Designing a minibinder against a bacterial four helix bundle protein

The surface covered by the binder is a largely helical face of a bacterial four helix bundle protein, where aromatic and aliphatic side chains lie among charged ones. The binder, 74 residues long, meets it with two helices.

Target sequence: MGKSFRELEVWKKSIDLTSLIYELTAEFPRHEIYGLTSQMRRAAVSVASNIAEGSARGTRRDFKQFVKQAEGSNCELQTQLTIANRLQFGDSKKNQAAEILSIQIGKMLSSLSRYLTADIQANRSTPPDRQLTTSN

Starting binder: SIEEIKEFIRVMKLQIKDLAEAAEDIKEAAEKGDEEEARKYMKFLKDMIKDAALFAAFWLERLIEELEEEEEES

Predicted complex (target, then binder):
């Protein structure tokens, strides 16, 4: 329950981040729709898609690889938020909110990566987790 | 929640607006006879659609999961 729920939590927050990025970039100059707008939307969607794809994989090692890819997309998005801020594109409050949320997601992804690393090592000699229930 | 559904609809409308604008750029390029530019805009629109559809599907997935969790807990 706790492990699965935590993974769902970071993914749920990545949807919130993506929503905020779409709102922020809708305020960008129209011609940026083929530039920074599309790049930021792609990076945000990639965070969510990598978490989802990793969670569907059959091994913890594969899951960890996708978590690292999500971290990369999240870092790319942070750079793009900094660029947008320097160019004064979009609402500065929305930009700051997105940066804060991206930082929070980054911490959650890092924690998940550390958890998966430890679980892979422990799983070599430890039985499967038995605390999950059918109601969850 | 109803508030989350309203937000989903609002953001979907933003996506649709941007997609429609991108489609007009294809039309304008084609009307000018600029086939290379038209193909460039078509590639961008294809990618925009894929991103928008994936995002929408994920958000709906989250909403559905929240409803299912509420049913199990009640």

All structures and binding outcomes here come from computation, not from experiment. Each step edits the binder and is compared with the best design so far, whose place it takes only where stated.

1. What does D47L/D51Y do on helix 2? The variant is less likely to bind, by the model. Both aspartates form salt bridges with target R42. L47 makes no steady contact, and although Y51 lies against target R42 and V45, that packing apparently cannot replace the charge pairing.

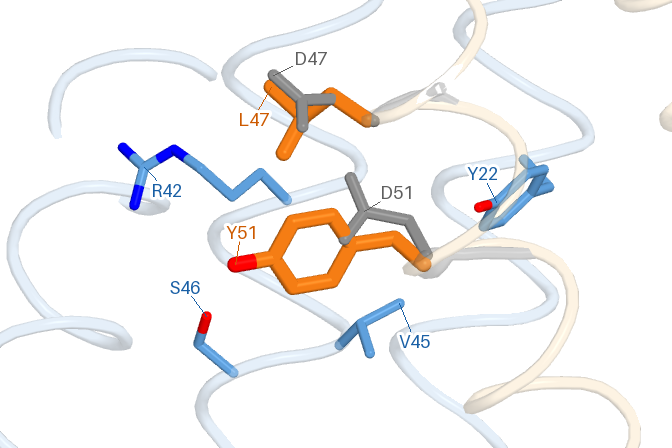
D51Y and D47L near target R42 and V45, with old side chains gray, new ones orange and target residues blue. These views use one predicted model apiece and draw its polar contacts as dashes; only those that persist from model to model count as bonds in the text.

2. How does E7H/L14R/Y41V/F58I fare? It is predicted to be severely damaging. Binder L14 originally touches target E23 and A26, binder Y41 meets target Y34, and binder F58 covers the patch around target W11 and I15. The variant cannot be placed reliably, so no single edit can be blamed.

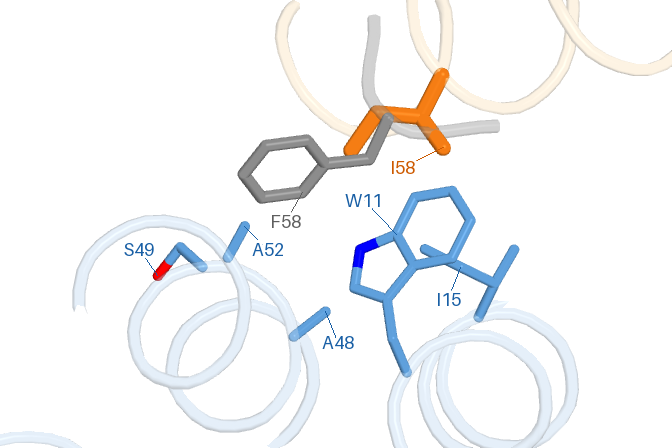
F58I beside target W11, I15, A48, S49 and A52.

3. What comes of E21R/Y41W/R62Y/E69Q? The calculation strongly disfavors it and finds no dependable binding arrangement. Binder E21 and E69 make little contact beforehand, but binder Y41 rests on target Y34, and binder R62 pairs with target D16 and hydrogen bonds to the backbone of target K12. Losing that arginine is one plausible cause.

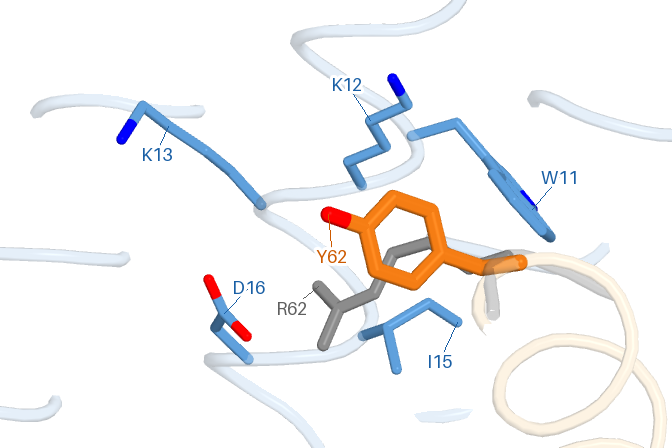
R62Y laid onto the earlier design's pose, near target W11, K12, I15 and D16.

4. What about V11I/R62F? This scores far below the best design so far, with its position on the target uncertain. Isoleucine adds just one carbon to a valine that touches target E23. Phenylalanine can supply neither the charge nor the hydrogen bond of binder R62, making it the likelier culprit.

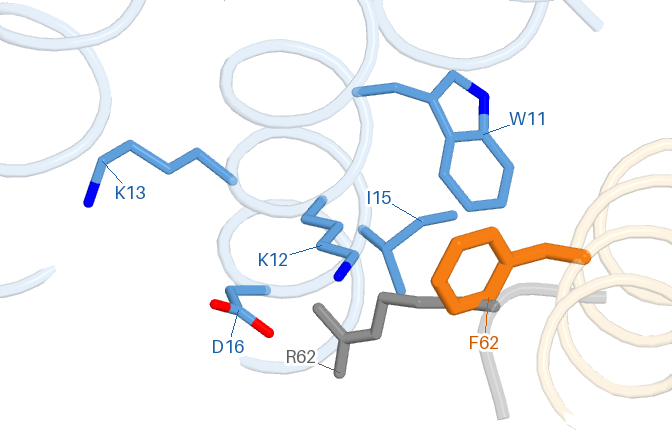
R62F beside target W11, K12, I15 and D16.

5. How does the model judge Q15D/D18N/M48S/E61H? Binding becomes far less likely, and no convincing complex emerges. Originally binder Q15 meets target Y22, binder D18 pairs with target R41, binder M48 lies on target I33, and binder E61 grazes target W11. Both packing and charge are disturbed, and their effects cannot be separated.

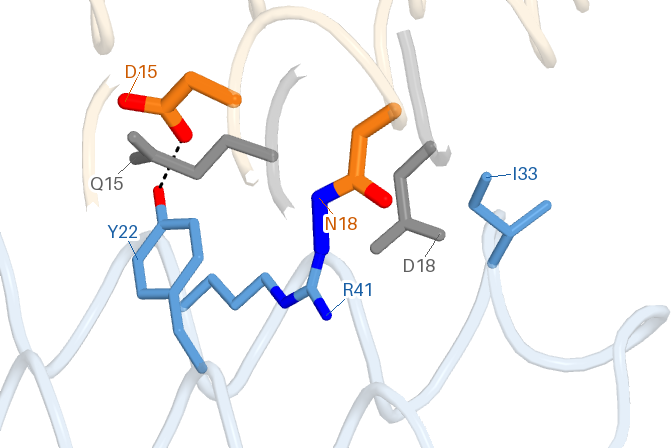
D18N and Q15D near target Y22, I33 and R41.

6. What does D18T do alone? It is computed to be favorable and is carried forward. Threonine keeps the packing on target I33 and trades the salt bridge with target R41 for a hydrogen bond. Helix 1 also gains contacts with target S19, Y22 and R30. A small, partly nonpolar side chain may seat the helix better here.

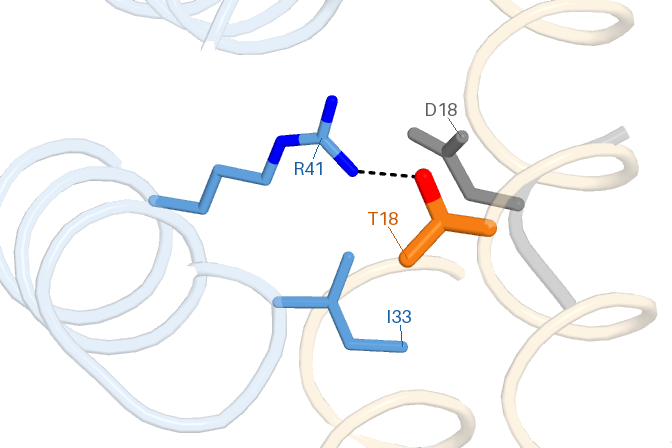
D18T with target I33 and R41.

7. Where does K40L/E65M lead? The pair is predicted to be advantageous, and both edits stay. Binder E65 sits on target R6, near the like charge of target E7, whereas M65 packs against target L8 and W11. Binder E61 now reaches that tryptophan too. Position 40 makes no steady contact in either form, so the methionine probably matters more.

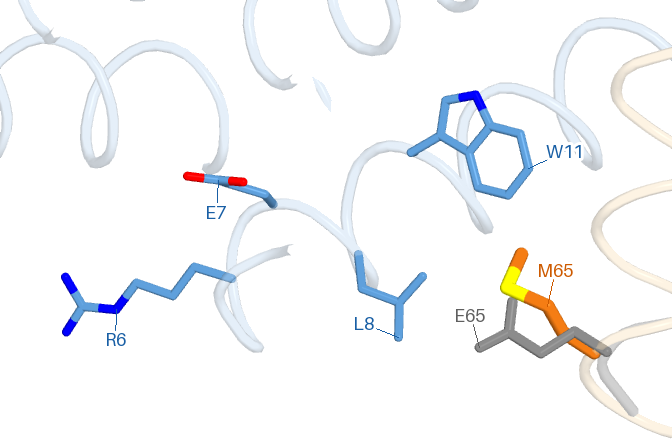
E65M among target R6, E7, L8 and W11.

8. How does R10Q/L14Y compare on helix 1? The calculation disfavors it by a wide margin. Y14 adds target Y22 to the leucine's contacts with target E23 and A26, but Q10 gives up the salt bridge to E23. The lost charge, the extra bulk or both may be responsible.

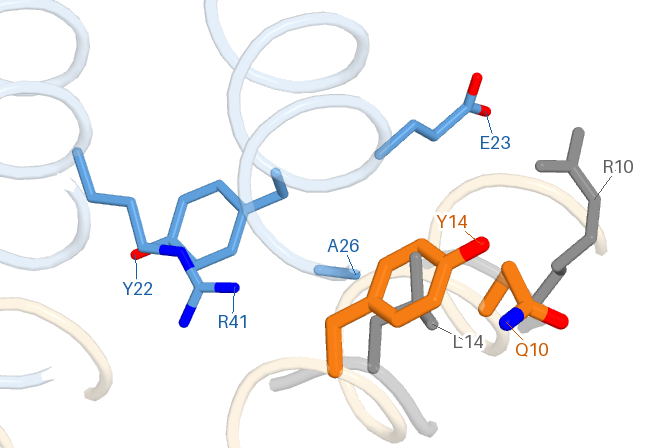
L14Y and R10Q near target Y22, E23 and A26.

9. What follows from M48Q/R62Y? It scores below the best design so far, and the binder shifts. Q48 leaves target Y34 and only brushes target S38 and R42. Y62 keeps target W11 but loses the arginine's hold on target K12, I15 and D16, suggesting that a ring cannot do both its polar and nonpolar jobs.

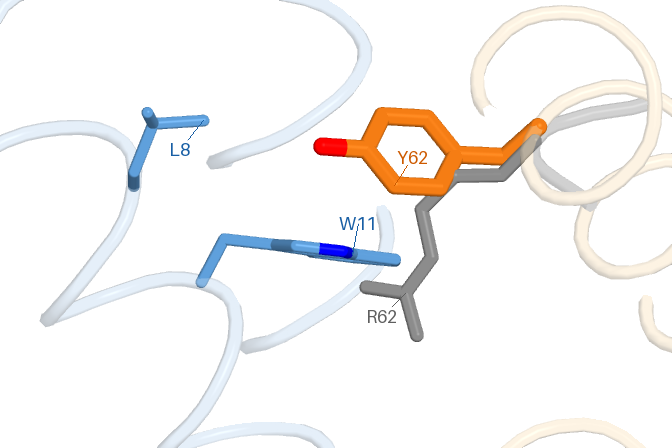
R62Y near target L8 and W11, with the old binder laid onto the new pose.

10. What is the effect of R10A/L54F? It is computed to be highly unfavorable. F54 reaches target S49 as well as V45, while A10 cannot pair with target E23. As in step 8, a larger ring elsewhere accompanies the loss of that salt bridge, so suspicion falls on position 10 without proof.

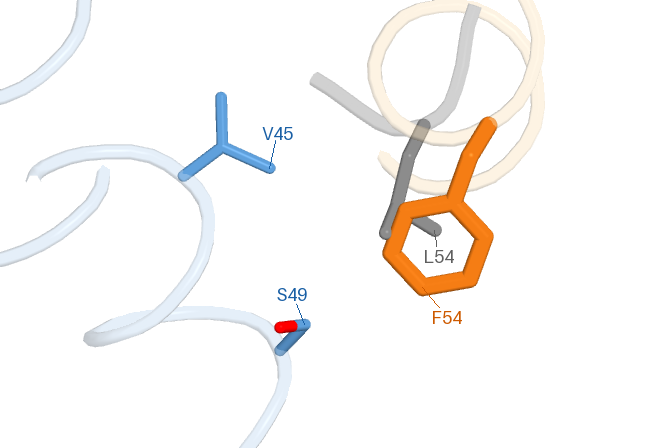
L54F beside target V45 and S49.

11. And R10L/D25Y? The variant is much less likely to bind, by the model. L10 abandons target E23. Binder D25 pairs with target R30 and hydrogen bonds to target Y34, but Y25 instead bonds to the backbone of target R30 and H31 and leans on target I33. The binder moves, perhaps because helix 1 loses charge anchors at separate points.

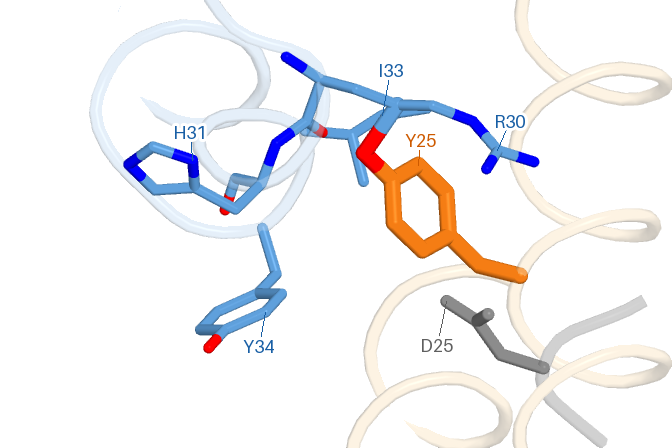
D25Y among target R30, H31, I33 and Y34.

12. What does L14I change by itself? It is predicted to be tolerated, with little difference, and is not adopted. Isoleucine keeps target E23 and A26 and adds Y22, while binder E61 and M65 lose contact with target W11 and L8 respectively. Either aliphatic shape seems to fit.

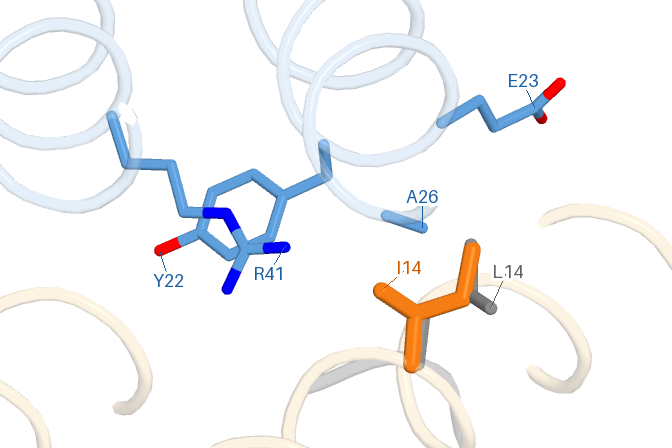
L14I near target Y22, E23 and A26.

13. How does F44T/F58M turn out? The calculation favors it, and it becomes the best design so far. T44 still touches target Y34, and M58 retains target W11, I15, A48 and S49, though not A52. Binder T18 now packs against target R41, and binder M48 moves to target S38. Slimmer side chains may let the helices settle more comfortably.

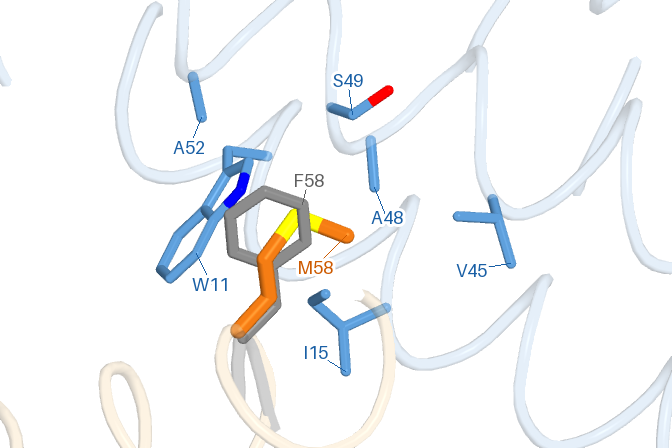
F58M with target W11, I15, A48, S49 and A52.

14. What does V11I/L14I/Q15A/E21D bring to helix 1? It scores above the best design so far, and all four edits are kept. Position 11 moves from target Y22 to S19, I14 makes only glancing contact, and A15 stays on target Y22. D21 keeps the glutamate's contacts with target R30 and adds a salt bridge, a plausible but unisolated source of the gain.

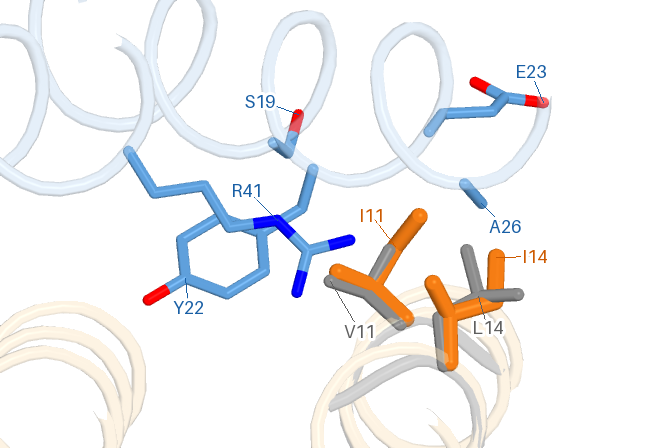
L14I and V11I near target S19, Y22, E23 and A26.

15. Does E24Y/D47N make a difference? Predicted binding is essentially unchanged, and the edits are dropped. Position 24 only skims target R30 either way. N47 still lies against target R42 without the salt bridge, which may be dispensable while binder D51 remains to pair with that arginine.

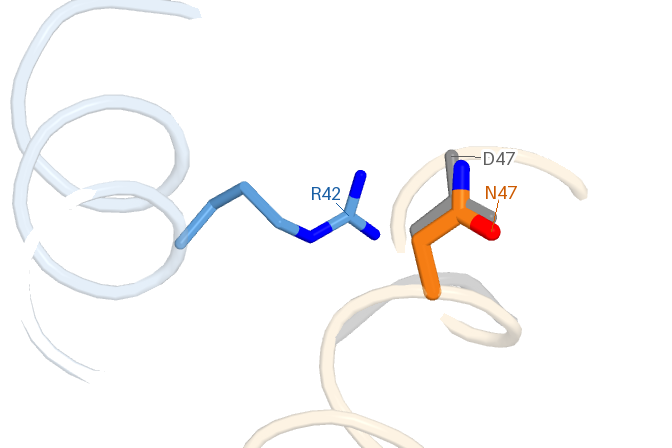
D47N beside target R42.

16. What happens with T44V/E69Q? The variant scores about level and is set aside. Valine touches target Y34 as threonine does, suggesting that the hydroxyl is not needed. Binder E69 has only a fleeting contact with target K12, so Q69 has little to lose.

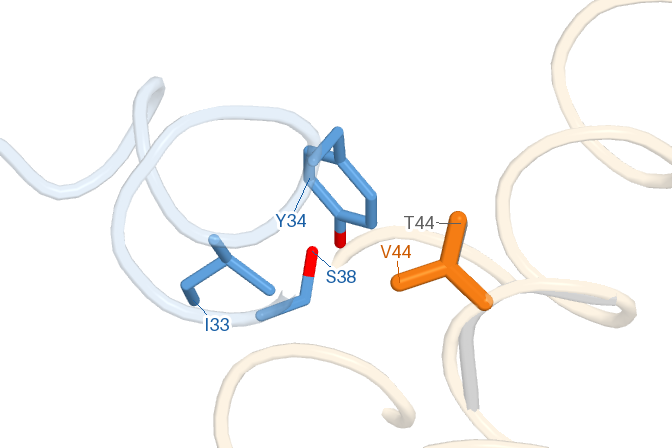
T44V near target I33, Y34 and S38.

17. How is A22Y/F55S received? It is predicted to be very damaging. Binder Y22 packs on target I33 and Y34, which alanine hardly reaches. Binder S55 hydrogen bonds to target Y22 but loses the phenylalanine's cover of target T18 and S19. Hollowing out this central contact, or crowding the site with tyrosine, could explain the fall.

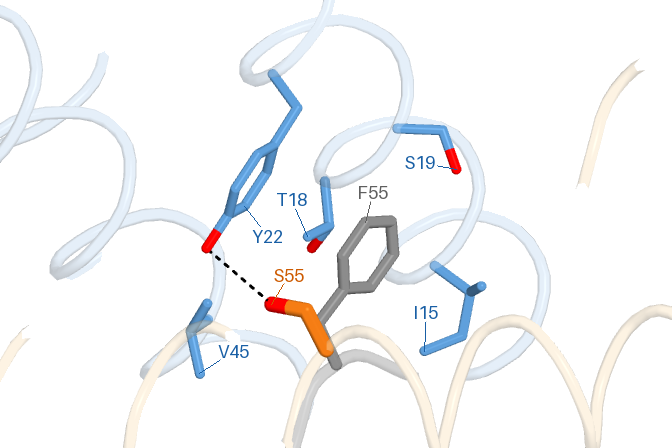
F55S with target T18, S19 and Y22.

18. What results from T44I/M58H? The model finds it about equally likely to bind, and the best design so far stands. I44 keeps target Y34. H58 loses target W11 but holds I15, A48 and S49, adding a hydrogen bond to the serine that may offset the loss.

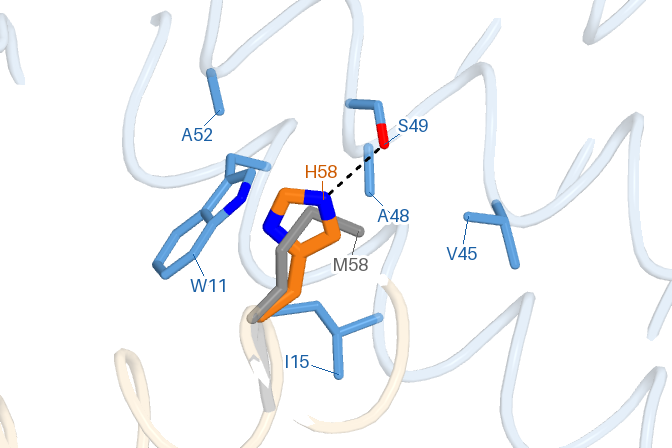
M58H among target W11, I15, A48 and S49.

The best design overall comes from step 14 and carries V11I/L14I/Q15A/D18T/E21D/K40L/F44T/F58M/E65M. It is far more likely to bind than the start, by the model, and its interface is predicted with confidence.

Final binder: SIEEIKEFIRIMKIAIKTLADAAEDIKEAAEKGDEEEARLYMKTLKDMIKDAALFAAMWLERLIMELEEEEEES

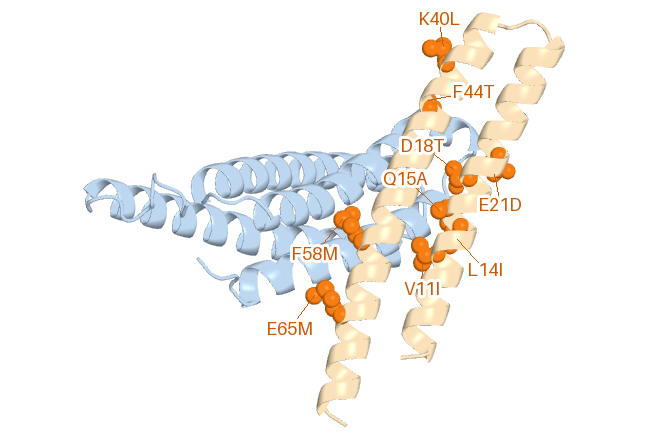
The whole final complex, with the target pale blue, the binder pale orange and side chains that differ from the start as orange spheres.

What does this target want from a binder? The predictions favor charge partners spread along the interface: arginines at binder positions 10 and 62 for target E23 and D16, aspartates at 21 and 25 for target R30, and an acid at 51 for target R42. At binder position 18, threonine is preferred to aspartate against target I33 and R41.

They also favor nonpolar packing, with binder F55 over target T18, S19 and Y22, binder L54 and W59 nearby, and methionines at 58 and 65 around target W11. Target Y34 is met by binder Y41 and a branched residue at 44, where threonine, valine and isoleucine all appear acceptable.

The calculations argue against replacing binder R10 or R62, removing both acids facing target R42, shrinking binder F55, or counting on a new aromatic ring to repay a lost salt bridge. These warnings all rest on combined edits, so they are less certain for any one position.